# Exploring an antibody interface on a phage nuclease-like domain

The target is a Phage-Barnase-EndoU-ColicinE5/D-RelE like nuclease 2 domain-containing protein, possibly just one domain of it.

Target sequence: MLFVDYEGRNIRLSEERWKHIQERHPETVGKEKFIEETISMPDFIQEGNKGELIAIRKYKKTPITENKYFVVVYKLQKTDGFLITSYFTRRPSFRRKLIWKK

Starting antibody Fv: VH: QVQLVQSGAEVKKPGSSVKVSCKASGGNARTIVYYLSWVRQAPGQGLEWMGGILGMYSSTNYAQKFQGRVTITADESTSTAYMELSSLRSEDTAVYYCARVLAPYRLDVWGQGTTVTVSS VL: DIQMTQSPSSVSTSVGDRVTITCRASQDIDTDLAWYQQKPGKAPKLLIYDASTLASGVPSRFSGSGSGTDFTLTISTLQPEDFATYYCQQSEDKLLTFGGGTKVDIK

The predicted pose of the binder on its target:
Amino acid sequence: MLFVDYEGRNIRLSEERWKHIQERHPETVGKEKFIEETISMPDFIQEGNKGELIAIRKYKKTPITENKYFVVVYKLQKTDGFLITSYFTRRPSFRRKLIWKK
Amino acid sequence: QVQLVQSGAEVKKPGSSVKVSCKASGGNARTIVYYLSWVRQAPGQGLEWMGGILGMYSSTNYAQKFQGRVTITADESTSTAYMELSSLRSEDTAVYYCARVLAPYRLDVWGQGTTVTVSS
Amino acid sequence: DIQMTQSPSSVSTSVGDRVTITCRASQDIDTDLAWYQQKPGKAPKLLIYDASTLASGVPSRFSGSGSGTDFTLTISTLQPEDFATYYCQQSEDKLLTFGGGTKVDIK
């Protein structure tokens, strides 16, 4: 699968990686739309400890009633990148450095 | 760099339809067609947003004025998007643009425009 | 729909002048506002997004300000290539609206 981030960069998601994400986060099965929306149109982006980008979007309605945030963690290479993980959460960590906001 | 190249000028009769194409090129051309807006400009007038696509899994969005008359589609295999406007009237005479959308809803790359003339 | 009121509709000015163009939204749009430049026969060009962020390659004489309902585009020292029409644009939940435009002409 191929996604586009907030700066127009291609972010790949391999079939093997997607299977792994769905196994760790079963609520993401069939939720490619949330990945797409969050990575292309985030509310804000944080920096991870190893230079990852953590795109976060808040939703009024989700498949998981209490988990209003969707999180996409990805890493950039030169001109593209790859998705590491994604999940729904009630409260994302706000201790990380904010590198972009809407 | 990303480029958007549109189909050529068209002359149409009232009541007919027009389908304008927008071909993307560049490193991510196949995905760009899912992040496009369509904007028109009548002679001597301002810019008017018609609708757009914001992702492969998302629905198409249309301005209320064009709801029911406009259809916006994308073909990843050809890196081409289309805007079709039906039931044409003389007031639909305009230049039609496609443009790439990035967060937060900025139109950062534009096609060259397609002139559509509706006359009897 | 959100209404965007852009003023003035035109301005006559000279190279070297400071030019100020305003947009007013019919409701609070926070900072969800972009500015475009368009020359005759050409596609529009993005200048500013998120009210004040300069797009890549845009000269620093262009600046944007405002939040809520009132927004301003300023050209600090007008250059010959800046004679054009300028448009503001807002977005709300995937719906976009442009202002009526401001034509900047030579005096």

All structures and binding effects here are computed rather than measured, and may be mistaken. H: and L: mark the antibody's heavy and light chains, each numbered sequentially, and unprefixed residues belong to the target.

The heavy chain makes most of the starting interface. CDR-H1 lies along the target's N-terminal strands, where H:N28 hydrogen bonds to the G8 backbone, H:T31 rests on L2 and V4 and bonds to N10, and H:Y35 covers V4 and S40. CDR-H2 meets a helix, with H:Y57 against E32, K33 and E36 and the backbones of H:M56 and H:Y57 bonded to E36. In CDR-H3, H:L102 touches E7, H:A103 sits against Y6, M41 and W100, and H:Y105 also meets M41. Salt bridges join H:R106 to E7 and L:K94 to E37.

This design is the initial running best, and each candidate is built on the running best and compared with it.

## 1. H:T31→K/H:G55→Y

This candidate is a far poorer predicted binder and is dropped. It has no reliable pose, so new contacts cannot be read. Lysine replaces the compact threonine that fitted against L2, V4 and N10, while tyrosine adds a ring where glycine only grazed E36. Either could crowd the interface.

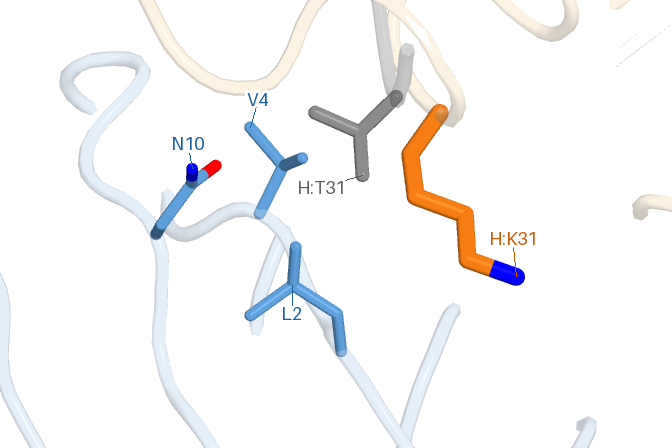
H:T31→K is overlaid on the earlier pose near L2, V4 and N10, with the old side chain gray, the new one orange and target residues blue. In every panel, a dashed line is a polar contact in that particular model; the discussion ignores those that don't recur across predictions.

## 2. H:Y57→E/H:R100→M/H:R106→Y/L:D50→W

Predicted affinity falls sharply, and the starting design stays. The pose is again uncertain. H:R100 and L:D50 had little contact, but the other mutations remove the charge paired with E7 and exchange the ring beside E32 and E36 for a carboxylate they could repel. Both are plausible causes.

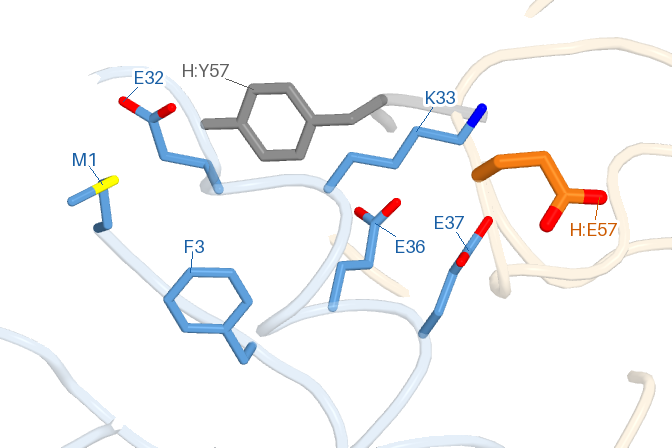
H:Y57→E is overlaid on the earlier pose beside M1, F3, E32, K33, E36 and E37.

## 3. H:R30→E/H:M56→K/H:Y57→W/H:P104→N

Predicted binding is stronger, and this candidate becomes the running best. H:W57 keeps the helix contacts, and its larger ring also reaches M1 and F3. H:K56 preserves the backbone bond to E36 and brings positive charge near an acidic helix. H:E30 meets L2 where arginine had no stable contact, and H:N104 settles against K102, although H:A103 loses M41. No single mutation can be credited.

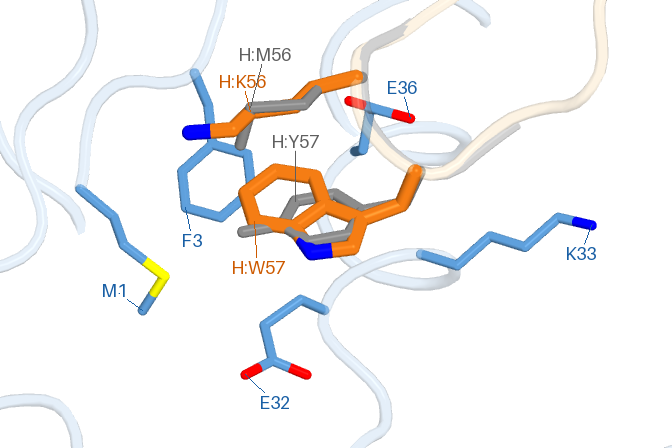
H:Y57→W and H:M56→K are shown with M1, F3, E32, K33 and E36.

## 4. H:G55→K

This mutation is computed to be strongly unfavorable and is discarded. Lysine lies against E36 and E37, and H:S58 gains a hydrogen bond to E37, so the contacts do not explain the loss. Glycine can adopt backbone angles that other residues resist, and CDR-H2 may need that freedom or the empty space.

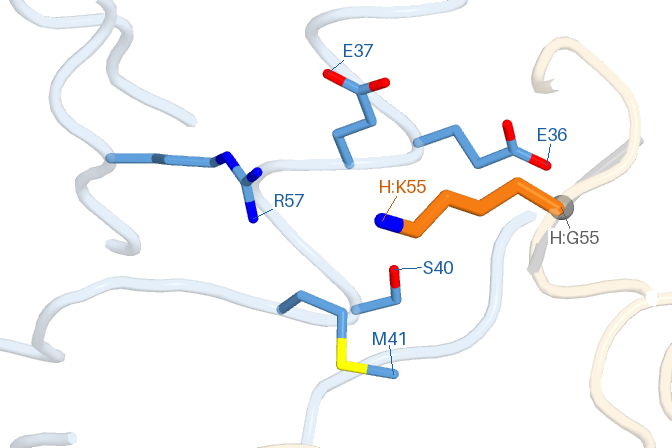
H:G55→K is shown with E36, E37, S40, M41 and the target's R57.

## 5. H:A103→W

Predicted binding is much weaker, so alanine stays. Tryptophan touches Y6 and W100, just as alanine did, and finds no new partner. The likely reading is that a methyl group already fits this spot and an indole is hard to accommodate, even among aromatic neighbors.

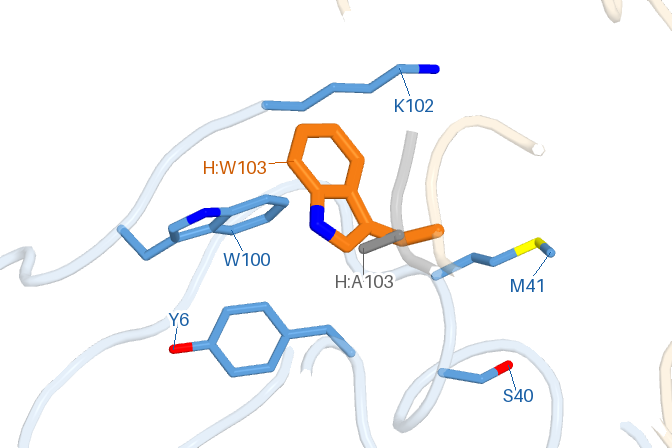
H:A103→W is shown with Y6, S40, M41, W100 and K102.

## 6. H:T31→K/H:L102→E

The pair is predicted to be highly deleterious and is not kept. H:K31 still rests on L2 and V4 but loses the bond to N10. H:E102 gives up leucine's contact with E7, perhaps through charge repulsion, and the salt bridge from H:R106 to E7 disappears. H:Y35 also leaves V4, and H:A103 leaves Y6. New links from H:S58 to E37 and L:D32 to K102 apparently cannot compensate.

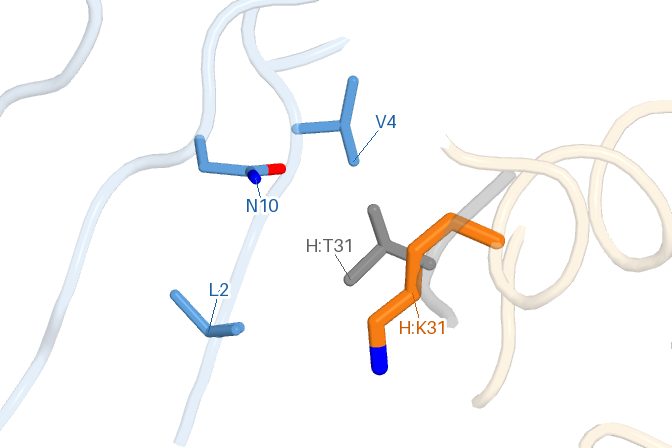
H:T31→K is shown with L2, V4 and N10.

## 7. H:Y35→H

Predicted affinity rises, and histidine joins the running best. The smaller ring keeps V4 and trades S40 for E36. Elsewhere, H:L102 settles on G8 and H:R106 bonds to the Y6 backbone, while H:N28 loses its bond to G8 and H:T31 loses L2 and N10. This single mutation accounts for the gain, possibly by letting CDR-H3 seat more closely.

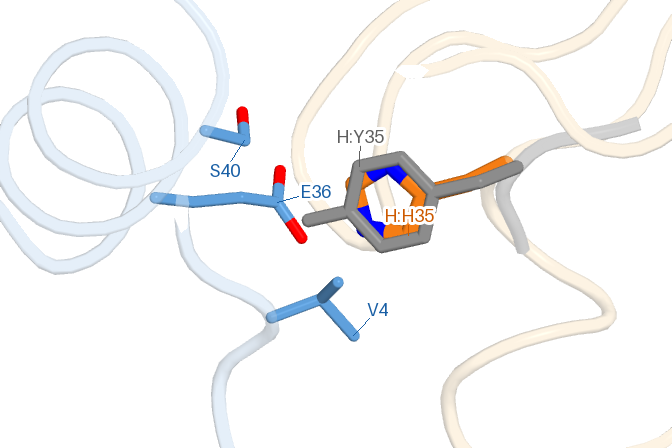
H:Y35→H is shown with V4, E36 and S40.

## 8. H:N28→Y/H:W57→E

The result is a much poorer predicted binder, leaving the running best unchanged. H:Y28 lies on L2 and N10 but lacks the hydrogen bond that asparagine now makes to N10. H:E57 retains only K33, losing M1, F3, E32 and E36, including the backbone bond. As in candidate 2, an acid seems ill suited to this partly nonpolar, partly acidic surface, though it is not tested alone.

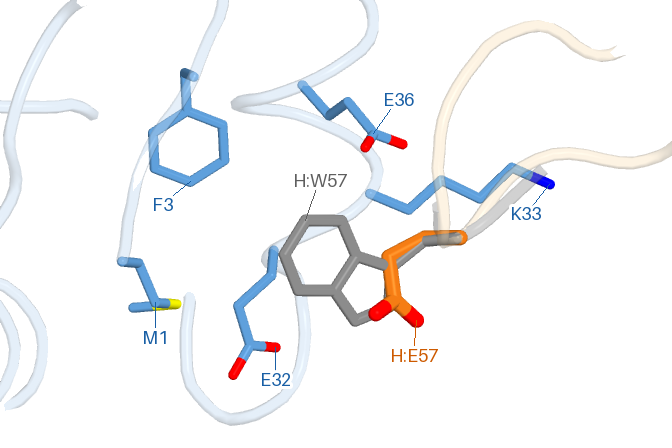
H:W57→E is shown with M1, F3, E32, K33 and E36.

## 9. H:H35→Y/H:N104→Y/L:Y49→W/L:D50→L

Predicted affinity drops steeply, and the set is rejected. H:Y104 bonds to the P42 backbone and lies on W100 and K102. Framework residue L:W49 reaches W100 and L:L50 meets K102, where their predecessors hardly touched the target. However, H:A103 loses W100, and position H:35 loses E36 as the favorable histidine is undone. The added bulk may displace a better fit.

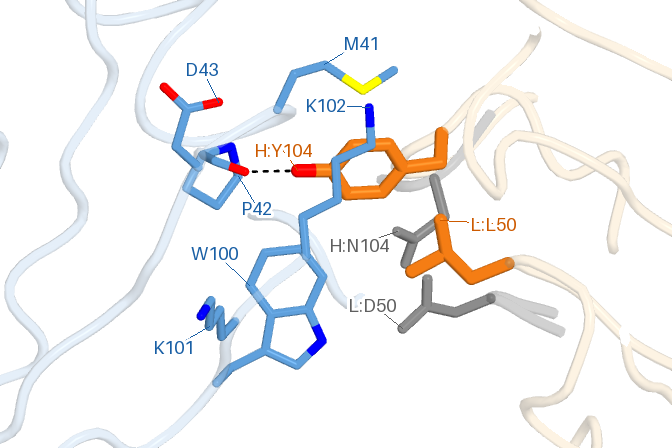
H:N104→Y and L:D50→L are shown with M41, P42, D43, W100, K101 and K102.

## 10. H:R100→L/H:L102→N

These CDR-H3 mutations are computed to be very unfavorable and are left behind. H:L100 loses arginine's slight contact with G8, and H:N102 only skims the surface where leucine rested on G8. H:N28 shifts its bond from N10 to G8. The loss may reflect poorer nonpolar packing at H:102, or a role for H:R100 in shaping the loop.

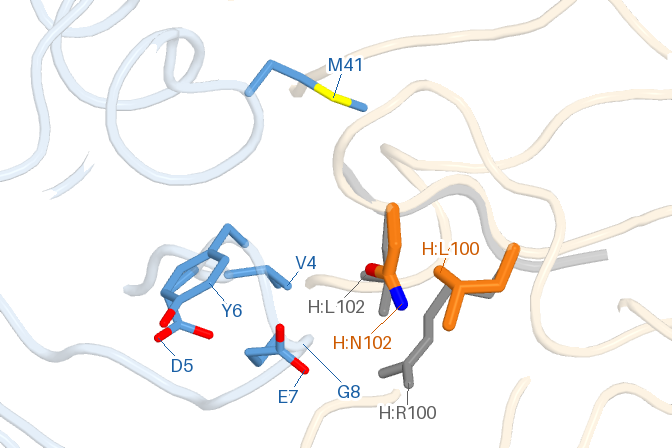
H:L102→N and H:R100→L are shown with V4, D5, Y6, E7, G8 and M41.

## 11. H:L54→I/H:S58→R/H:V101→A/H:L102→Y

Predicted binding is weaker, so the running best holds. The antibody shifts on the target. H:I54 meets E37 and M41 and bonds through its backbone to S40, while H:Y102 trades G8 for packing and hydrogen bonds with E7 and W100. H:R58 and H:A101 have little or no contact. Meanwhile H:N28 leaves N10 and H:T31 moves from V4 to G8, so the new contacts may come at the cost of CDR-H1's fit.

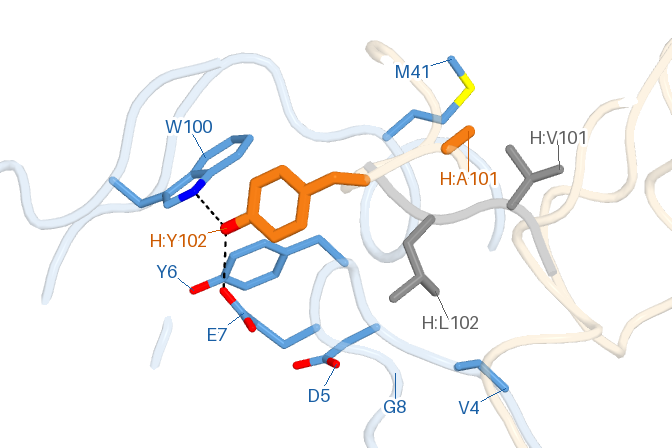
H:L102→Y and H:V101→A are shown with V4, D5, Y6, E7, G8, M41 and W100.

## 12. H:N28→S/H:H35→Y/H:W57→Y/H:N104→P

This combination is predicted to be deleterious and is set aside. H:S28 keeps the bond to N10 but not the packing, H:Y57 loses M1, and H:P104 remains peripheral. With tyrosine back at H:35, H:T31 regains L2 and N10 while H:R106 loses the Y6 backbone. That reverses much of the rearrangement in candidate 7, suggesting that losing histidine contributes.

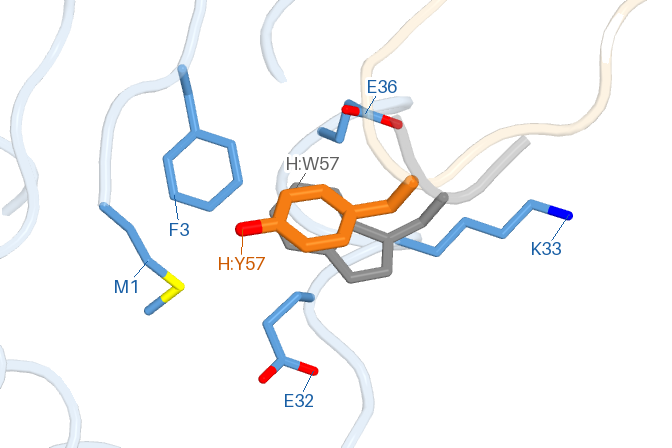
H:W57→Y is shown with M1, F3, E32, K33 and E36.

## 13. H:Y34→F/H:T60→A

This candidate is a better predicted binder and takes over as the running best. Neither position has a lasting target contact before or after. H:E30 regains contact with L2 and H:N28 loses its bond to N10, which does not clearly explain the gain. Each mutation removes a hydroxyl group, and either might subtly adjust its loop.

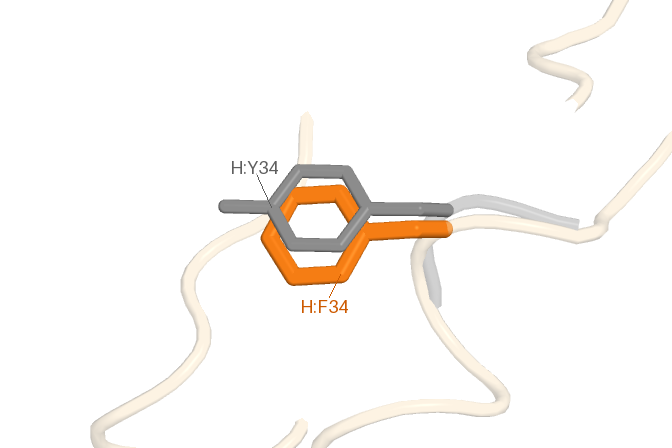
H:Y34→F is shown with no target residue close enough to draw.

## 14. H:W57→Y

The mutation is predicted to be about neutral, and tryptophan is retained. Tyrosine gives up M1 and F3 but keeps E32, K33, E36 and the backbone bond. An aromatic ring on the helix therefore seems sufficient, and tryptophan's extra reach may have added little in candidate 3.

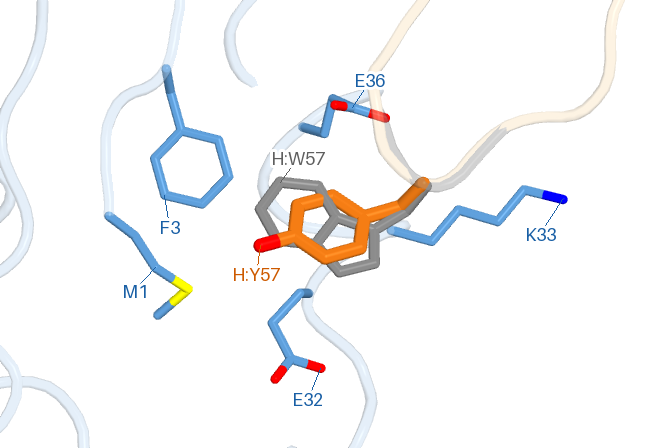
H:W57→Y is shown with M1, F3, E32, K33 and E36.

## 15. H:T31→N/H:A103→S/H:N104→D/L:D32→E

Predicted affinity falls a long way, and none of these mutations is kept. No dependable pose emerges. H:N104 and L:D32 had little or no contact, but H:T31 lay on F3 and V4, and H:A103 on Y6 and W100. Making those two positions more polar may spoil their fit to nonpolar surfaces.

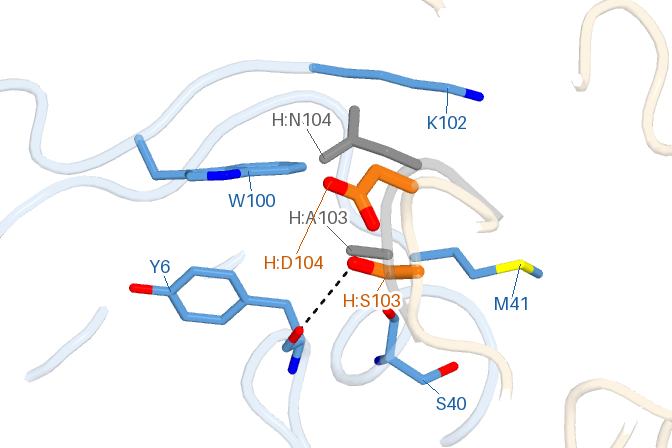
H:A103→S and H:N104→D are overlaid on the earlier pose near Y6, S40, M41, W100 and K102.

## 16. H:L54→Q/H:G55→I

Predicted binding is far weaker, and the running best stands. Both original residues only brushed the target; H:Q54 does no more, and H:I55 has no stable contact. The pose moves, bringing H:I32 onto L2, H:F34 onto E36 and H:N104 onto W100, but pulling H:N28 off N10 and H:T31 off F3 and V4. A branched residue in place of glycine may distort CDR-H2.

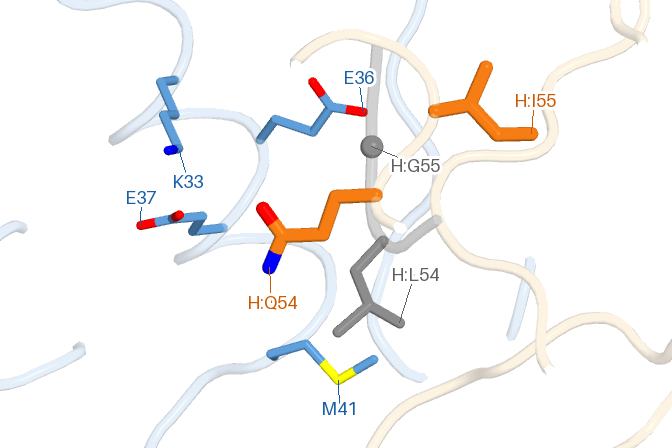
H:L54→Q and H:G55→I are shown with K33, E36, E37 and M41.

## 17. H:G55→N

This mutation is computed to be markedly unfavorable, so glycine remains. Asparagine rests on E36, but CDR-H1 rearranges. H:N28 and H:T31 gain hydrogen bonds, while H:E30 loses L2, H:T31 loses F3 and H:H35 loses V4. Asparagine often tolerates glycine-like backbone angles, so the result hints that lack of room matters here.

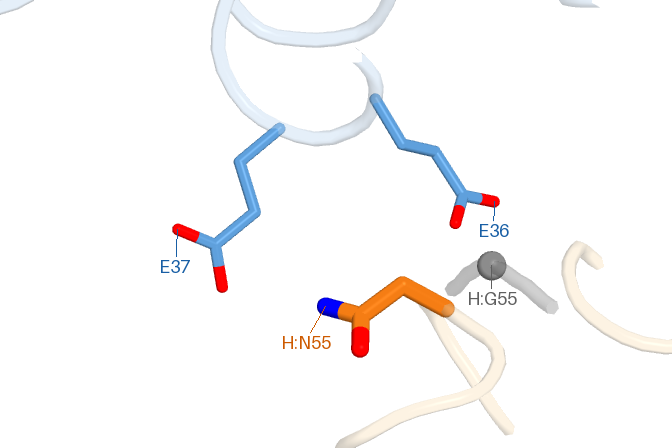
H:G55→N is shown with E36 and E37.

## The resulting design

Candidate 13 is the best overall, with a confidently modelled interface and far stronger predicted binding than the start. It carries H:R30→E/H:Y34→F/H:Y35→H/H:M56→K/H:Y57→W/H:T60→A/H:P104→N.

Final sequence: VH: QVQLVQSGAEVKKPGSSVKVSCKASGGNAETIVFHLSWVRQAPGQGLEWMGGILGKWSSANYAQKFQGRVTITADESTSTAYMELSSLRSEDTAVYYCARVLANYRLDVWGQGTTVTVSS VL: DIQMTQSPSSVSTSVGDRVTITCRASQDIDTDLAWYQQKPGKAPKLLIYDASTLASGVPSRFSGSGSGTDFTLTISTLQPEDFATYYCQQSEDKLLTFGGGTKVDIK

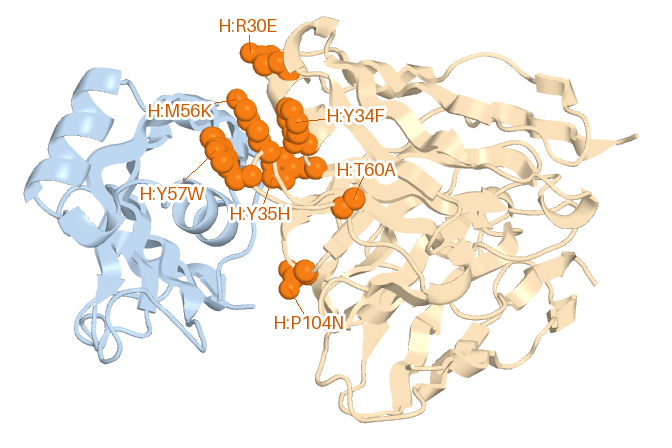
The final complex is shown with the target pale blue, the antibody pale orange and side chains that differ from the start as orange spheres.

## What this target wants from a binder

Along the N-terminal strands, the predictions favor compact side chains, with H:N28 at G8 and N10, H:T31 on F3 and V4, and histidine rather than tyrosine at H:35 over V4. On the helix they favor an aromatic at H:57, either tryptophan or tyrosine, with backbone bonds from H:56 and H:57 to E36 and glycine at H:55. In CDR-H3 they favor leucine at H:102 against E7 and G8, and alanine at H:103 against Y6 and W100. The best design also keeps H:Y105 on M41 and the salt bridges from H:R106 to E7 and L:K94 to E37, though these are never tested alone.

The clearest things to avoid are a side chain at H:55 and bulk at H:103, since single mutations at both sharply lower predicted affinity. Acids at H:57 or H:102 and replacements of H:T31 also look unfavorable, but only ever appear with other mutations. Extra contacts do not guarantee a better prediction on this target, and small changes outside the interface can help.